Target, the GAE domain of AP-1 complex subunit gamma-1 from Mycosarcoma maydis: TVAKSHTVYTKHGLTITLTPTTNPARPEIVHITARFTSATSAISNINFQAAVPKTHKLQMQAISNSTVHPDSTETQPLRVMVPPGAAVRLRLRIAFQVDGHSVQDQTDWAQPS

Starting antibody Fv: VH: EVQLVQSGAEVKKPGESLKISCKGSGYNSDGSYIGWVRQMPGKGLEWMGMIDFFFGDTYYSEKFKVQVTISADKSISTAYLQWSSLKASDTAMYYCAREDMFKNSEGDYWGQGTLVTVSS VL: DIVMTQTPLSLSVTPGQPASISCRSSQSLEDEFMNALLHWYLQKPGQSPQLLIYEVYKRASGVPDRFSGSGSGTDFTLKISRVEAEDVGVYYCMQDVDPLETFGQGTKVEIK

The predicted pose of the binder on its target:
């Protein structure tokens, strides 16, 4: 089936979506692809951080490029180990530069049931 | 500059209630755990529990989970440790400590300690 | 709960000589997601504990390079290459892998 994408941030021309997937062989591990797109201006020096509840575990790989241009998409793989019966919950921080301004923001995401 | 400032020393009698505080500044409280550590006179450090300022979860050592309540007021970046009925054996130094939820070690700081003395 | 066992519990060291402190956990502190979250703290007389080494071998800001950490799995070591008078205090290992964190018993380091 097609993995469902979730928009977790849309401000200042930057859009971030998360696409969670699982492998039936390891159902406790949720793989998440974060995707970064830009509406009109290049967005640079992207720093995307995530945190999980103390009962969960998280690994993040590097973003594919810390600059995203309007005609491209950049990605950052994450994986989360969840305890039995729990869903992924993320606290997110994002920092970047656009049009000569520095932006720092926070948001959250909980995987729908 | 990150700071954790704890409430002042307390002298109490057995059976009394007590709530001590740990106020943080210089960091985003939404990205923090605040833990409580007991040190009985002449003894080592004992982790009591912690609170997650963002997810709202509390975690307790088995030894302490029915003896104390840990809570927070996010609007003033303050965590609390509370007893409903103190015992003489609760006499100790109590530290709070901040742990960065995003695992940045530069955000890990300790308060100055609150001495609690429980005697008749 | 993960039990952390320190040895020795007390050290008396001549200034300038090395010191070594062992910390053993009741279960592995490593898994496929993360490096061991094993930390070392120093509590100097009359002070709050302070972070010395985090994640086994990483020195906290301002910590001299005479302090080093090593180990893996269940066995970890803190070394001080040359003990100085200011290093006196109680050293604790602590694990942060389990949501229920635990400290070792502490190792008192004194100058003789």
């Amino acid at each position: 089936t097609v993995a469902k994408s979730h928009t977790v941030y849309t401000k200042h021309g930057l859009t971030i979506t998360l696409t969670p997937t699982t492998n039936p062989a390891r159902p406790e591990i949720v793989h998440i692809t974060a995707r970064f797109t830009s509406a009109t201006s290049a967005i640079s020096n992207i720093n995307f951080q995530a945190a999980v509840p103390k009962t969960h575990k998280l690994q993040m790989q590097a973003i594919s490029n810390s600059t995203v241009h309007p005609d491209s998409t950049e990605t950052q793989p994450l994986r989360v180990m969840v305890p039995p019966g729990a869903a992924v919950r993320l606290r997110l921080r994002i920092a970047f530069q656009v049009d000569g301004h520095s932006v720092q923001d926070q948001t959250d995401w909980a995987q729908p049931s | 500059e990150v700071q954790l400032v704890q409430s002042g020393a307390e002298v109490k009698k057995p059976g009394e209630s007590l709530k001590i505080s740990c106020k943080g500044s210089g960091y985003n409280s939404d990205g923090s755990y605040i833990g409580w550590v007991r040190q009985m006179p002449g003894k080592g450090l004992e982790w009591m529990g912690m609170i997650d300022f963002f997810f709202g979860d509390t975690y307790y050592s088995e030894k302490f989970k029915v003896q104390v309540t840990i809570s927070a007021d996010k609007s003033i970046s303050t965590a609390y440790l509370q007893w409903s009925s103190l015992k003489a054996s609760d006499t100790a130094m109590y530290y709070c400590a901040r742990e960065d939820m995003f695992k940045n070690s530069e955000g890990d700081y300790w308060g100055q300690g609150t001495l609690v003395t429980v005697s008749s | 709960d993960i039990v952390m066992t320190q040895t020795p519990l007390s050290l008396s060291v001549t200034p300038g000589q090395p010191a070594s402190i062992s910390c053993r956990s009741s279960q592995s502190l490593e898994d496929e997601f993360m490096n061991a979250l094993l930390h070392w703290y120093l509590q100097k007389p009359g002070q709050s504990p302070q972070l010395l080494i985090y994640e086994v071998y990483k020195r906290a800001s301002g910590v001299p390079d005479r302090f080093s950490g090593s180990g893996s799995g269940t066995d970890f070591t803190l070394k001080i290459s040359r003990v100085e008078a200011e290093d006196v205090g109680v050293y604790y290992c602590m694990q942060d892998v389990d949501p229920l964190e635990t400290f070792g018993q502490g190792t008192k380091v004194e100058i003789k």

The site spans several target strands and the V52–H56 loop, and is rich in basic residues, including K54, K57, R79, R89 and R91. Binder residues are marked HC (heavy chain) or LC (light chain); unmarked residues are the target's. Numbering is sequential along each chain. All structures and outcomes here are computed, not measured.

## Variant 1

Q: Would you expect HC N28T, HC Y33N, LC F33L and LC A36T to loosen the starting design's hold?

A: No, the predicted hold is about unchanged. CDR-H1 loses hydrogen bonds to Q106, V52 and K54, while LC L33 in CDR-L1 covers the same patch as phenylalanine. The starting design remains the current lead.

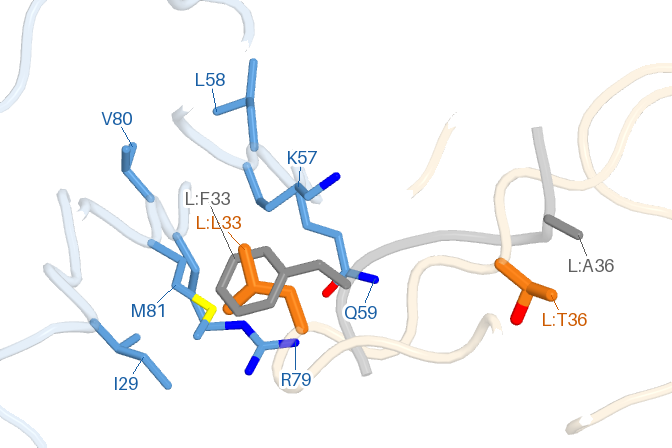
LC F33L and LC A36T near I29, K57–Q59 and R79–M81, with old side chains gray, new ones orange and target residues blue. Only one of the repeated predictions is pictured each time, with dashes for its possible hydrogen bonds; the discussion ignores those that don't recur across predictions.

## Variant 2

Q: Where does HC D30F with LC D96Y land relative to the current lead?

A: On par in the prediction, so neither swap is kept. Salt bridges from CDR-H1 to R91 and CDR-L3 to K54 become packing and hydrogen bonds, which may compensate.

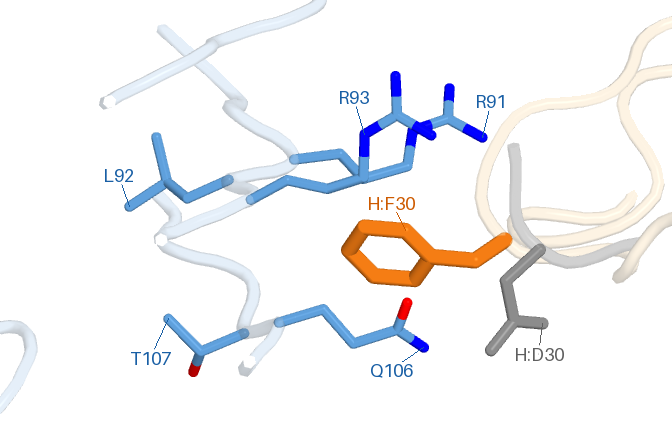
HC D30F near R91–R93, Q106 and T107.

## Variant 3

Q: Is binding diminished by HC D52E, HC N104R, LC D31H and LC M34E?

A: No; predicted binding is slightly enhanced. In CDR-L1, the K57 salt bridge passes from LC D31 to LC E34, and LC H31 reaches M81. These contacts may outweigh placing positive HC R104 near K54. All four swaps carry forward.

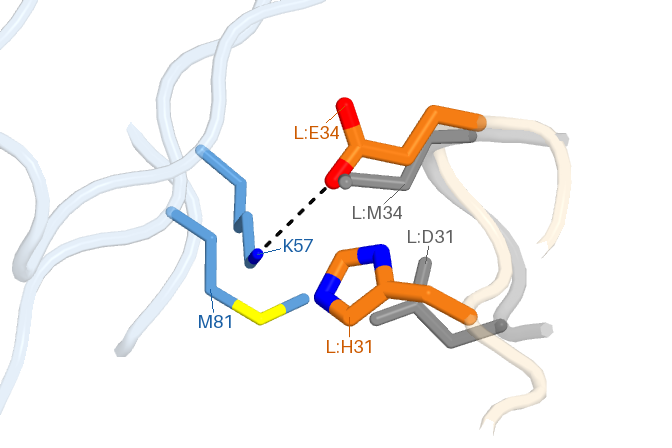
LC D31H and LC M34E beside K57 and M81.

## Variant 4

Q: Could you say whether HC G31N, LC F33L and LC V97F together improve or spoil binding?

A: They are predicted to improve it. Where glycine only grazes the target, HC N31 in CDR-H1 offers an amide that hydrogen-bonds to R91 and Q106. LC L33 covers less surface, and LC F97 retains a backbone bond to K57. No swap is isolated, and all are kept.

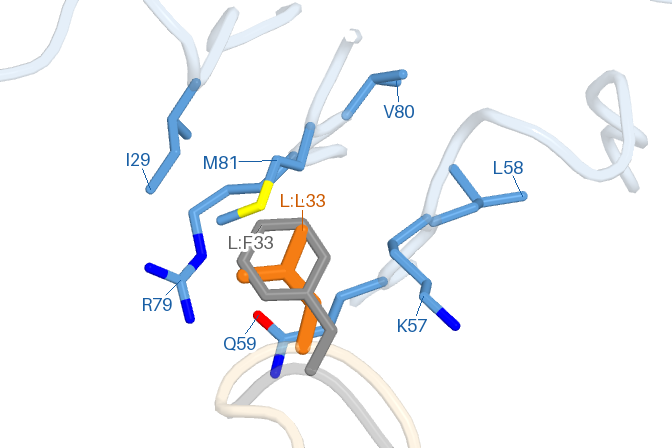
LC F33L near I29, K57–Q59 and R79–M81.

## Variant 5

Q: How would you describe the impact of HC M101I on binding?

A: Negligible, by prediction. Either hydrophobic side chain in CDR-H3 rests against A51 and R91. The current lead stands.

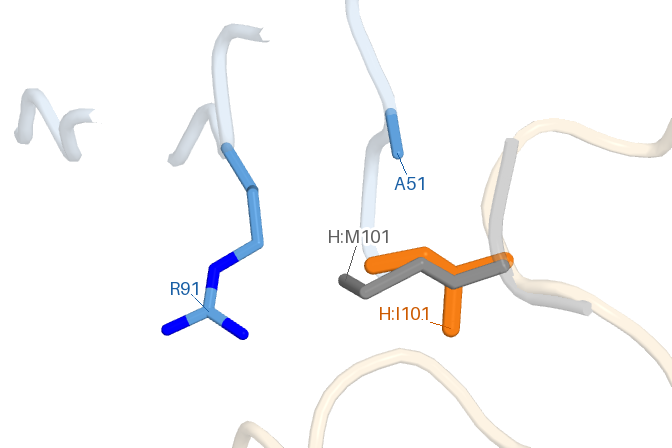
HC M101I beside A51 and R91.

## Variant 6

Q: True or false: HC D30T, LC H31S and LC K58N would favor binding.

A: False; they slightly disfavor predicted binding and are dropped. HC T30 trades the R91 salt bridge for a backbone hydrogen bond, and the small LC S31 gives up packing against K57 and M81. Either loss could contribute.

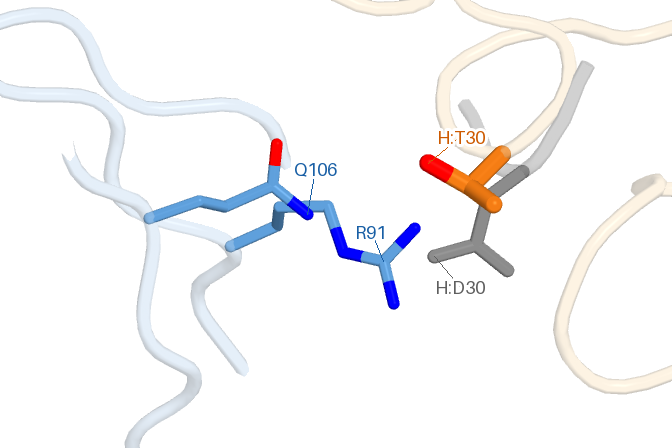
HC D30T near R91 and Q106.

## Variant 7

Q: Would you expect HC R104Q with LC P99E to loosen the hold?

A: Yes, the modelled hold loosens. HC Q104 gains a hydrogen bond to Q49, but CDR-L3 loses proline's packing against K54 and T55. That rigid ring may also help shape the loop. Neither swap is kept.

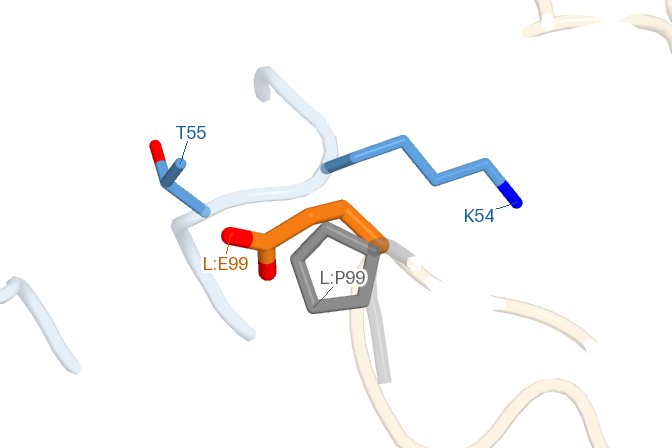
LC P99E beside K54 and T55.

## Variant 8

Q: Where does the variant with HC E99Y, HC R104L and LC E32F land?

A: Far below the current lead in the prediction, so it is discarded. CDR-H3 loses the salt bridge from HC E99 to K54, and CDR-L1 loses those from LC E32 to R26 and R79. New packing by LC F32 apparently cannot replace charge pairing on this basic surface.

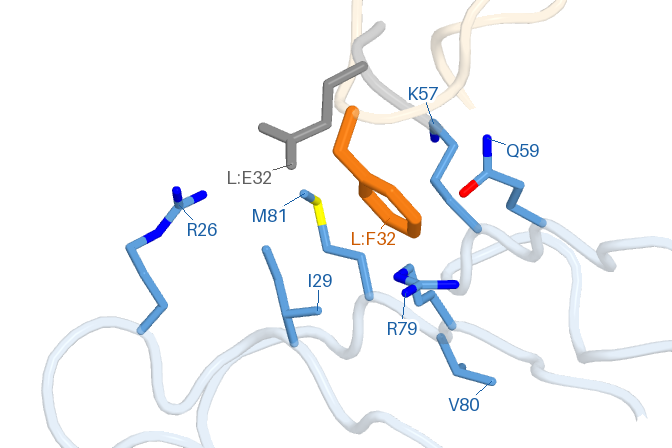
LC E32F near R26, K57 and R79–M81.

## Variant 9

Q: Is binding diminished in the HC D30H variant?

A: Yes, predicted binding is diminished, and aspartate stays. Its R91 salt bridge becomes a backbone hydrogen bond, and neighboring contacts shift. Lost charge may be only part of the reason, since variant 2 tolerates phenylalanine here alongside another swap.

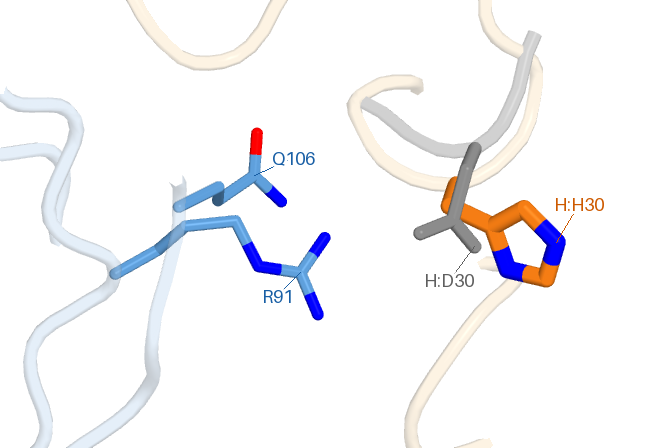
HC D30H near R91 and Q106.

## Variant 10

Q: Does LC L37Q with LC D98T tend to improve or spoil binding?

A: It slightly improves predicted binding, and both swaps are kept. Neither position, in CDR-L1 or CDR-L3, steadily touches the target before or after. LC F97 gains packing against K57, but salt bridges vanish elsewhere, so the contacts offer no clear explanation.

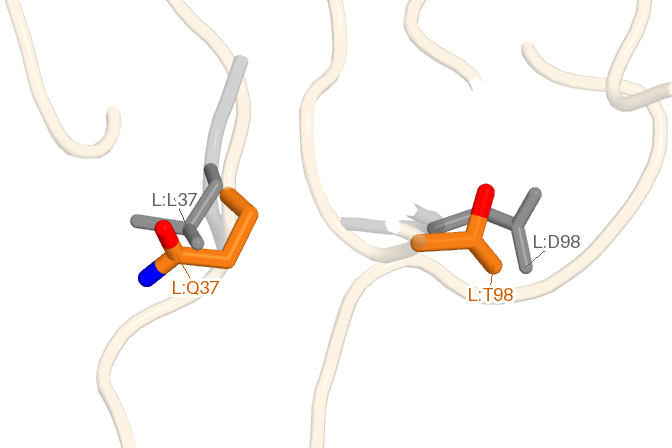
LC L37Q and LC D98T, with no target residue close enough to draw.

## Variant 11

Q: How would you describe the impact of HC Y33N?

A: Positive in the prediction, making this the current lead. CDR-H1 gives up tyrosine's K54 packing and its bond to the V52 backbone. However, salt bridges return from HC D57 to R89 and LC E101 to K54, and HC F55 reaches L90. The smaller residue may let neighbors settle, though variant 1 shows no gain with it in different company.

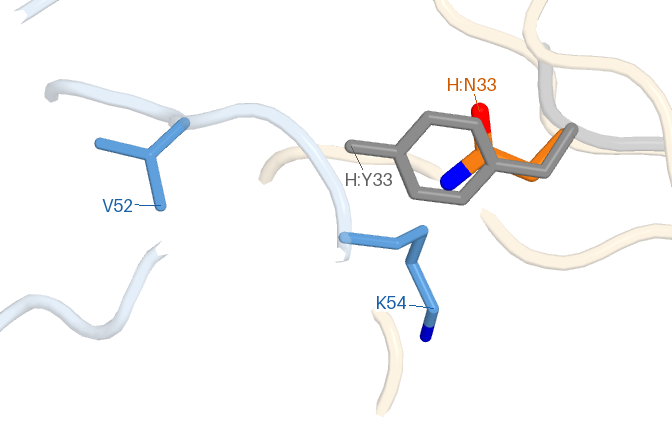
HC Y33N beside V52 and K54.

## Variant 12

Q: True or false: HC D30E, HC F55D, LC H31S and LC F97H would favor binding.

A: False; predicted binding is essentially unaffected. In CDR-H2, HC D55 exchanges broad aromatic packing for an R89 salt bridge, possibly an even trade. The current lead stands.

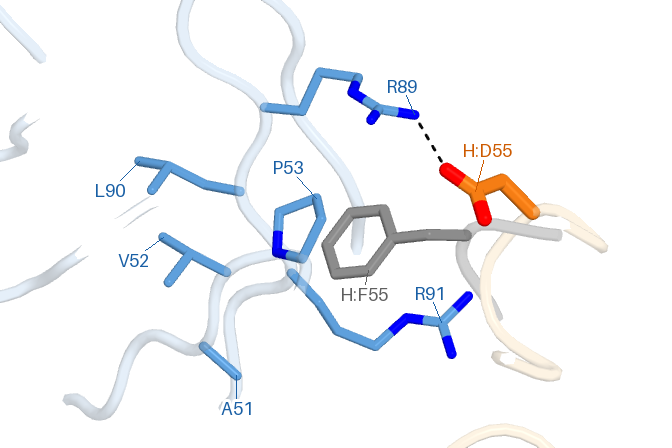
HC F55D near A51–P53 and R89–R91.

## Variant 13

Q: Would you expect HC M101I with LC E101D to loosen the hold?

A: No, the computed hold tightens slightly, and both carry forward. HC I101 packs as methionine does. The shorter acid in CDR-L3 loses its K54 salt bridge, while HC E106 gains one. Since HC M101I alone is neutral on an earlier lead, LC E101D seems the likelier contributor.

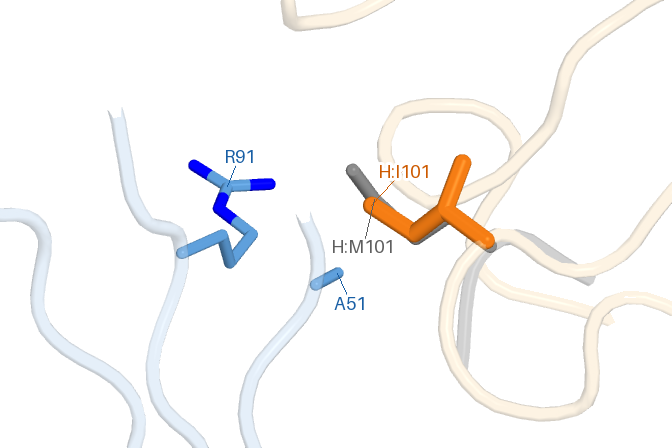
HC M101I beside A51 and R91.

## Variant 14

Q: Where does LC D96G land relative to the current lead?

A: On par by prediction, so it is not kept. Glycine removes a CDR-L3 salt bridge to K54, but other acids around that lysine may suffice.

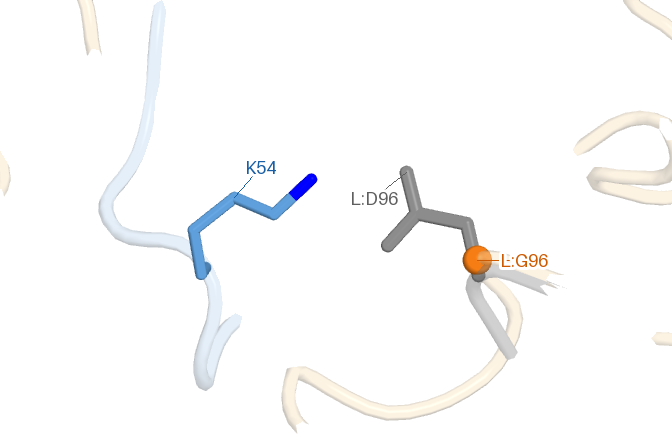
LC D96G beside K54.

## Variant 15

Q: Is binding diminished by HC D30T with HC T58I?

A: No, modelled binding is about the same. HC T30 hydrogen-bonds to R91, perhaps making up for the lost salt bridge. HC position 58 has no lasting contact either way. Neither swap is kept.

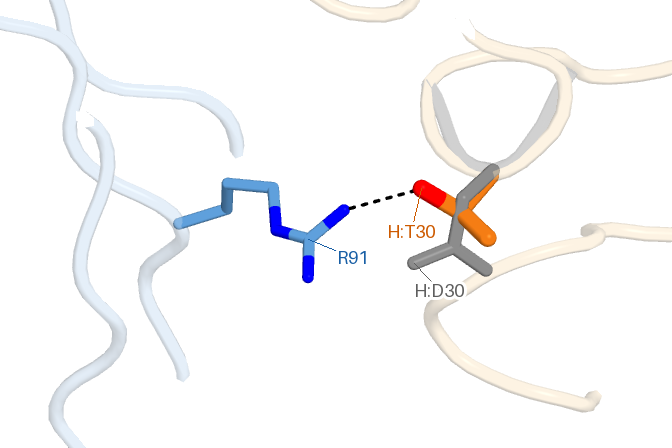
HC D30T beside R91.

## Variant 16

Q: Do HC D30E, LC H31S, LC E34G and LC F97H tend to improve or spoil binding?

A: Neither, according to the prediction. HC E30 preserves the R91 salt bridge. CDR-L1 loses packing and a salt bridge at K57, perhaps offset by a new hydrogen bond from LC H97. The current lead stands.

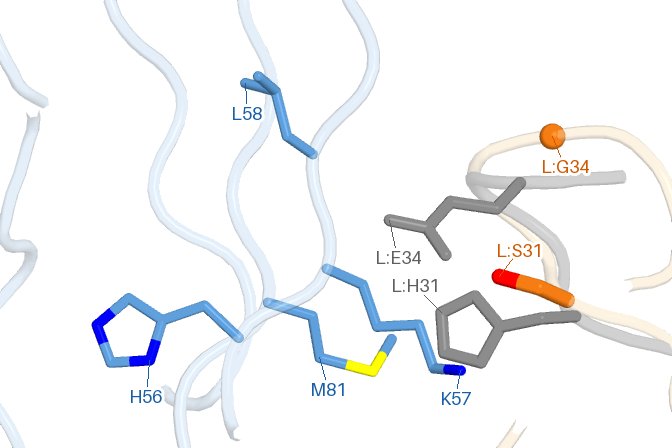
LC E34G and LC H31S near H56–L58 and M81.

## Variant 17

Q: How would you describe the impact of HC F102Q, LC L33I, LC E34L and LC P99E?

A: Strongly negative in the prediction, so all are dropped. The HC F102 ring in CDR-H3 lies across Q49–A51 and R91–R93; glutamine adds hydrogen bonds but packs only against Q49. LC L34 cannot form the K57 salt bridge, and LC P99 is replaced, as in variant 7. Lost aromatic packing is a plausible cause, but it is not isolated.

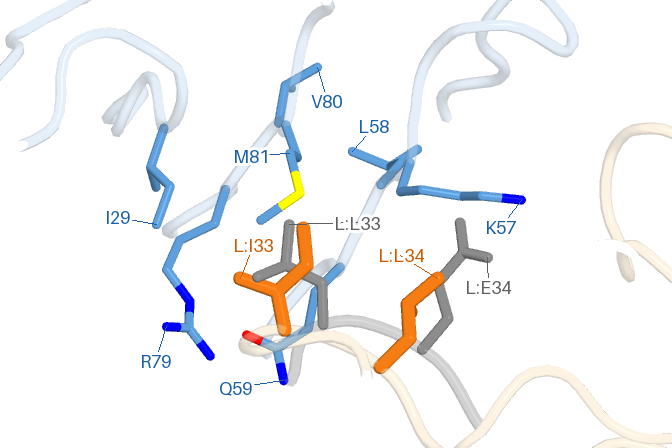
LC L33I and LC E34L near I29, K57–Q59 and R79–M81.

## Variant 18

Q: True or false: LC A36V with LC K58N would favor binding.

A: False; computed binding hardly changes. These CDR-L1 and CDR-L2 positions make no consistent target contact with either side chain. Neither swap is kept.

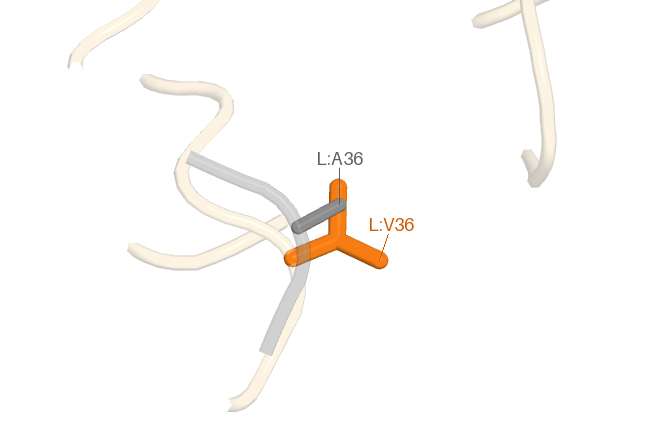
LC A36V, with no target residue close enough to draw.

## Variant 19

Q: Would you expect LC F97H to loosen the hold?

A: No, the predicted hold is much the same. Both residues bond to K57 through the CDR-L3 backbone, which may explain the tolerance. Phenylalanine stays.

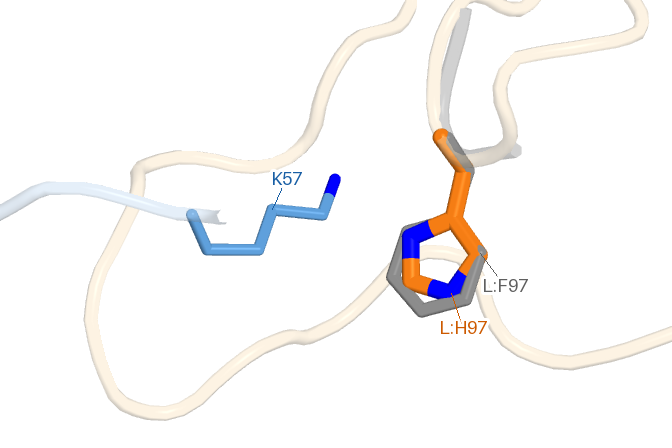
LC F97H beside K57.

## What the predictions favor

Variant 13 is the overall best, predicted to bind far better than the start, with a confidently modelled interface.

Its sequence: VH: EVQLVQSGAEVKKPGESLKISCKGSGYNSDNSNIGWVRQMPGKGLEWMGMIEFFFGDTYYSEKFKVQVTISADKSISTAYLQWSSLKASDTAMYYCAREDIFKRSEGDYWGQGTLVTVSS VL: DIVMTQTPLSLSVTPGQPASISCRSSQSLEHELENAQLHWYLQKPGQSPQLLIYEVYKRASGVPDRFSGSGSGTDFTLKISRVEAEDVGVYYCMQDFTPLDTFGQGTKVEIK

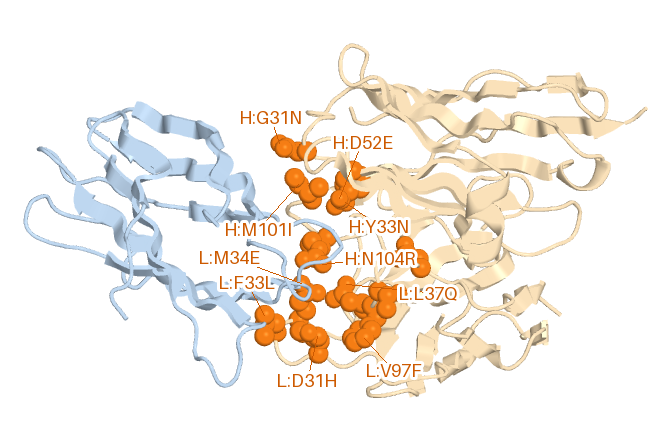
The final complex, with the target pale blue, the binder pale orange and side chains that differ from the start as orange spheres.

The predictions favor acids facing this target's basic residues: HC E99 at K54, LC E32 at R26 and R79, and HC D30 at R91. Some charge pairs appear dispensable, including LC D96 at K54 and, alongside other swaps, LC E34 at K57.

Among those charges, the favored design supplies nonpolar packing: aromatic HC F102 across the strands, LC P99 against K54 and T55, methionine or isoleucine at HC 101, and leucine or phenylalanine at LC 33. HC F54 and HC F55 add coverage, although the latter can give way to an acid in one combination. In CDR-H1, modest polar side chains fare well, with HC N31 bonding to R91 and Q106 and HC N33 replacing a bulky tyrosine.

The predictions argue against histidine at HC 30, and against combinations that remove HC E99 and LC E32, make HC F102 polar, or put glutamate at LC 99.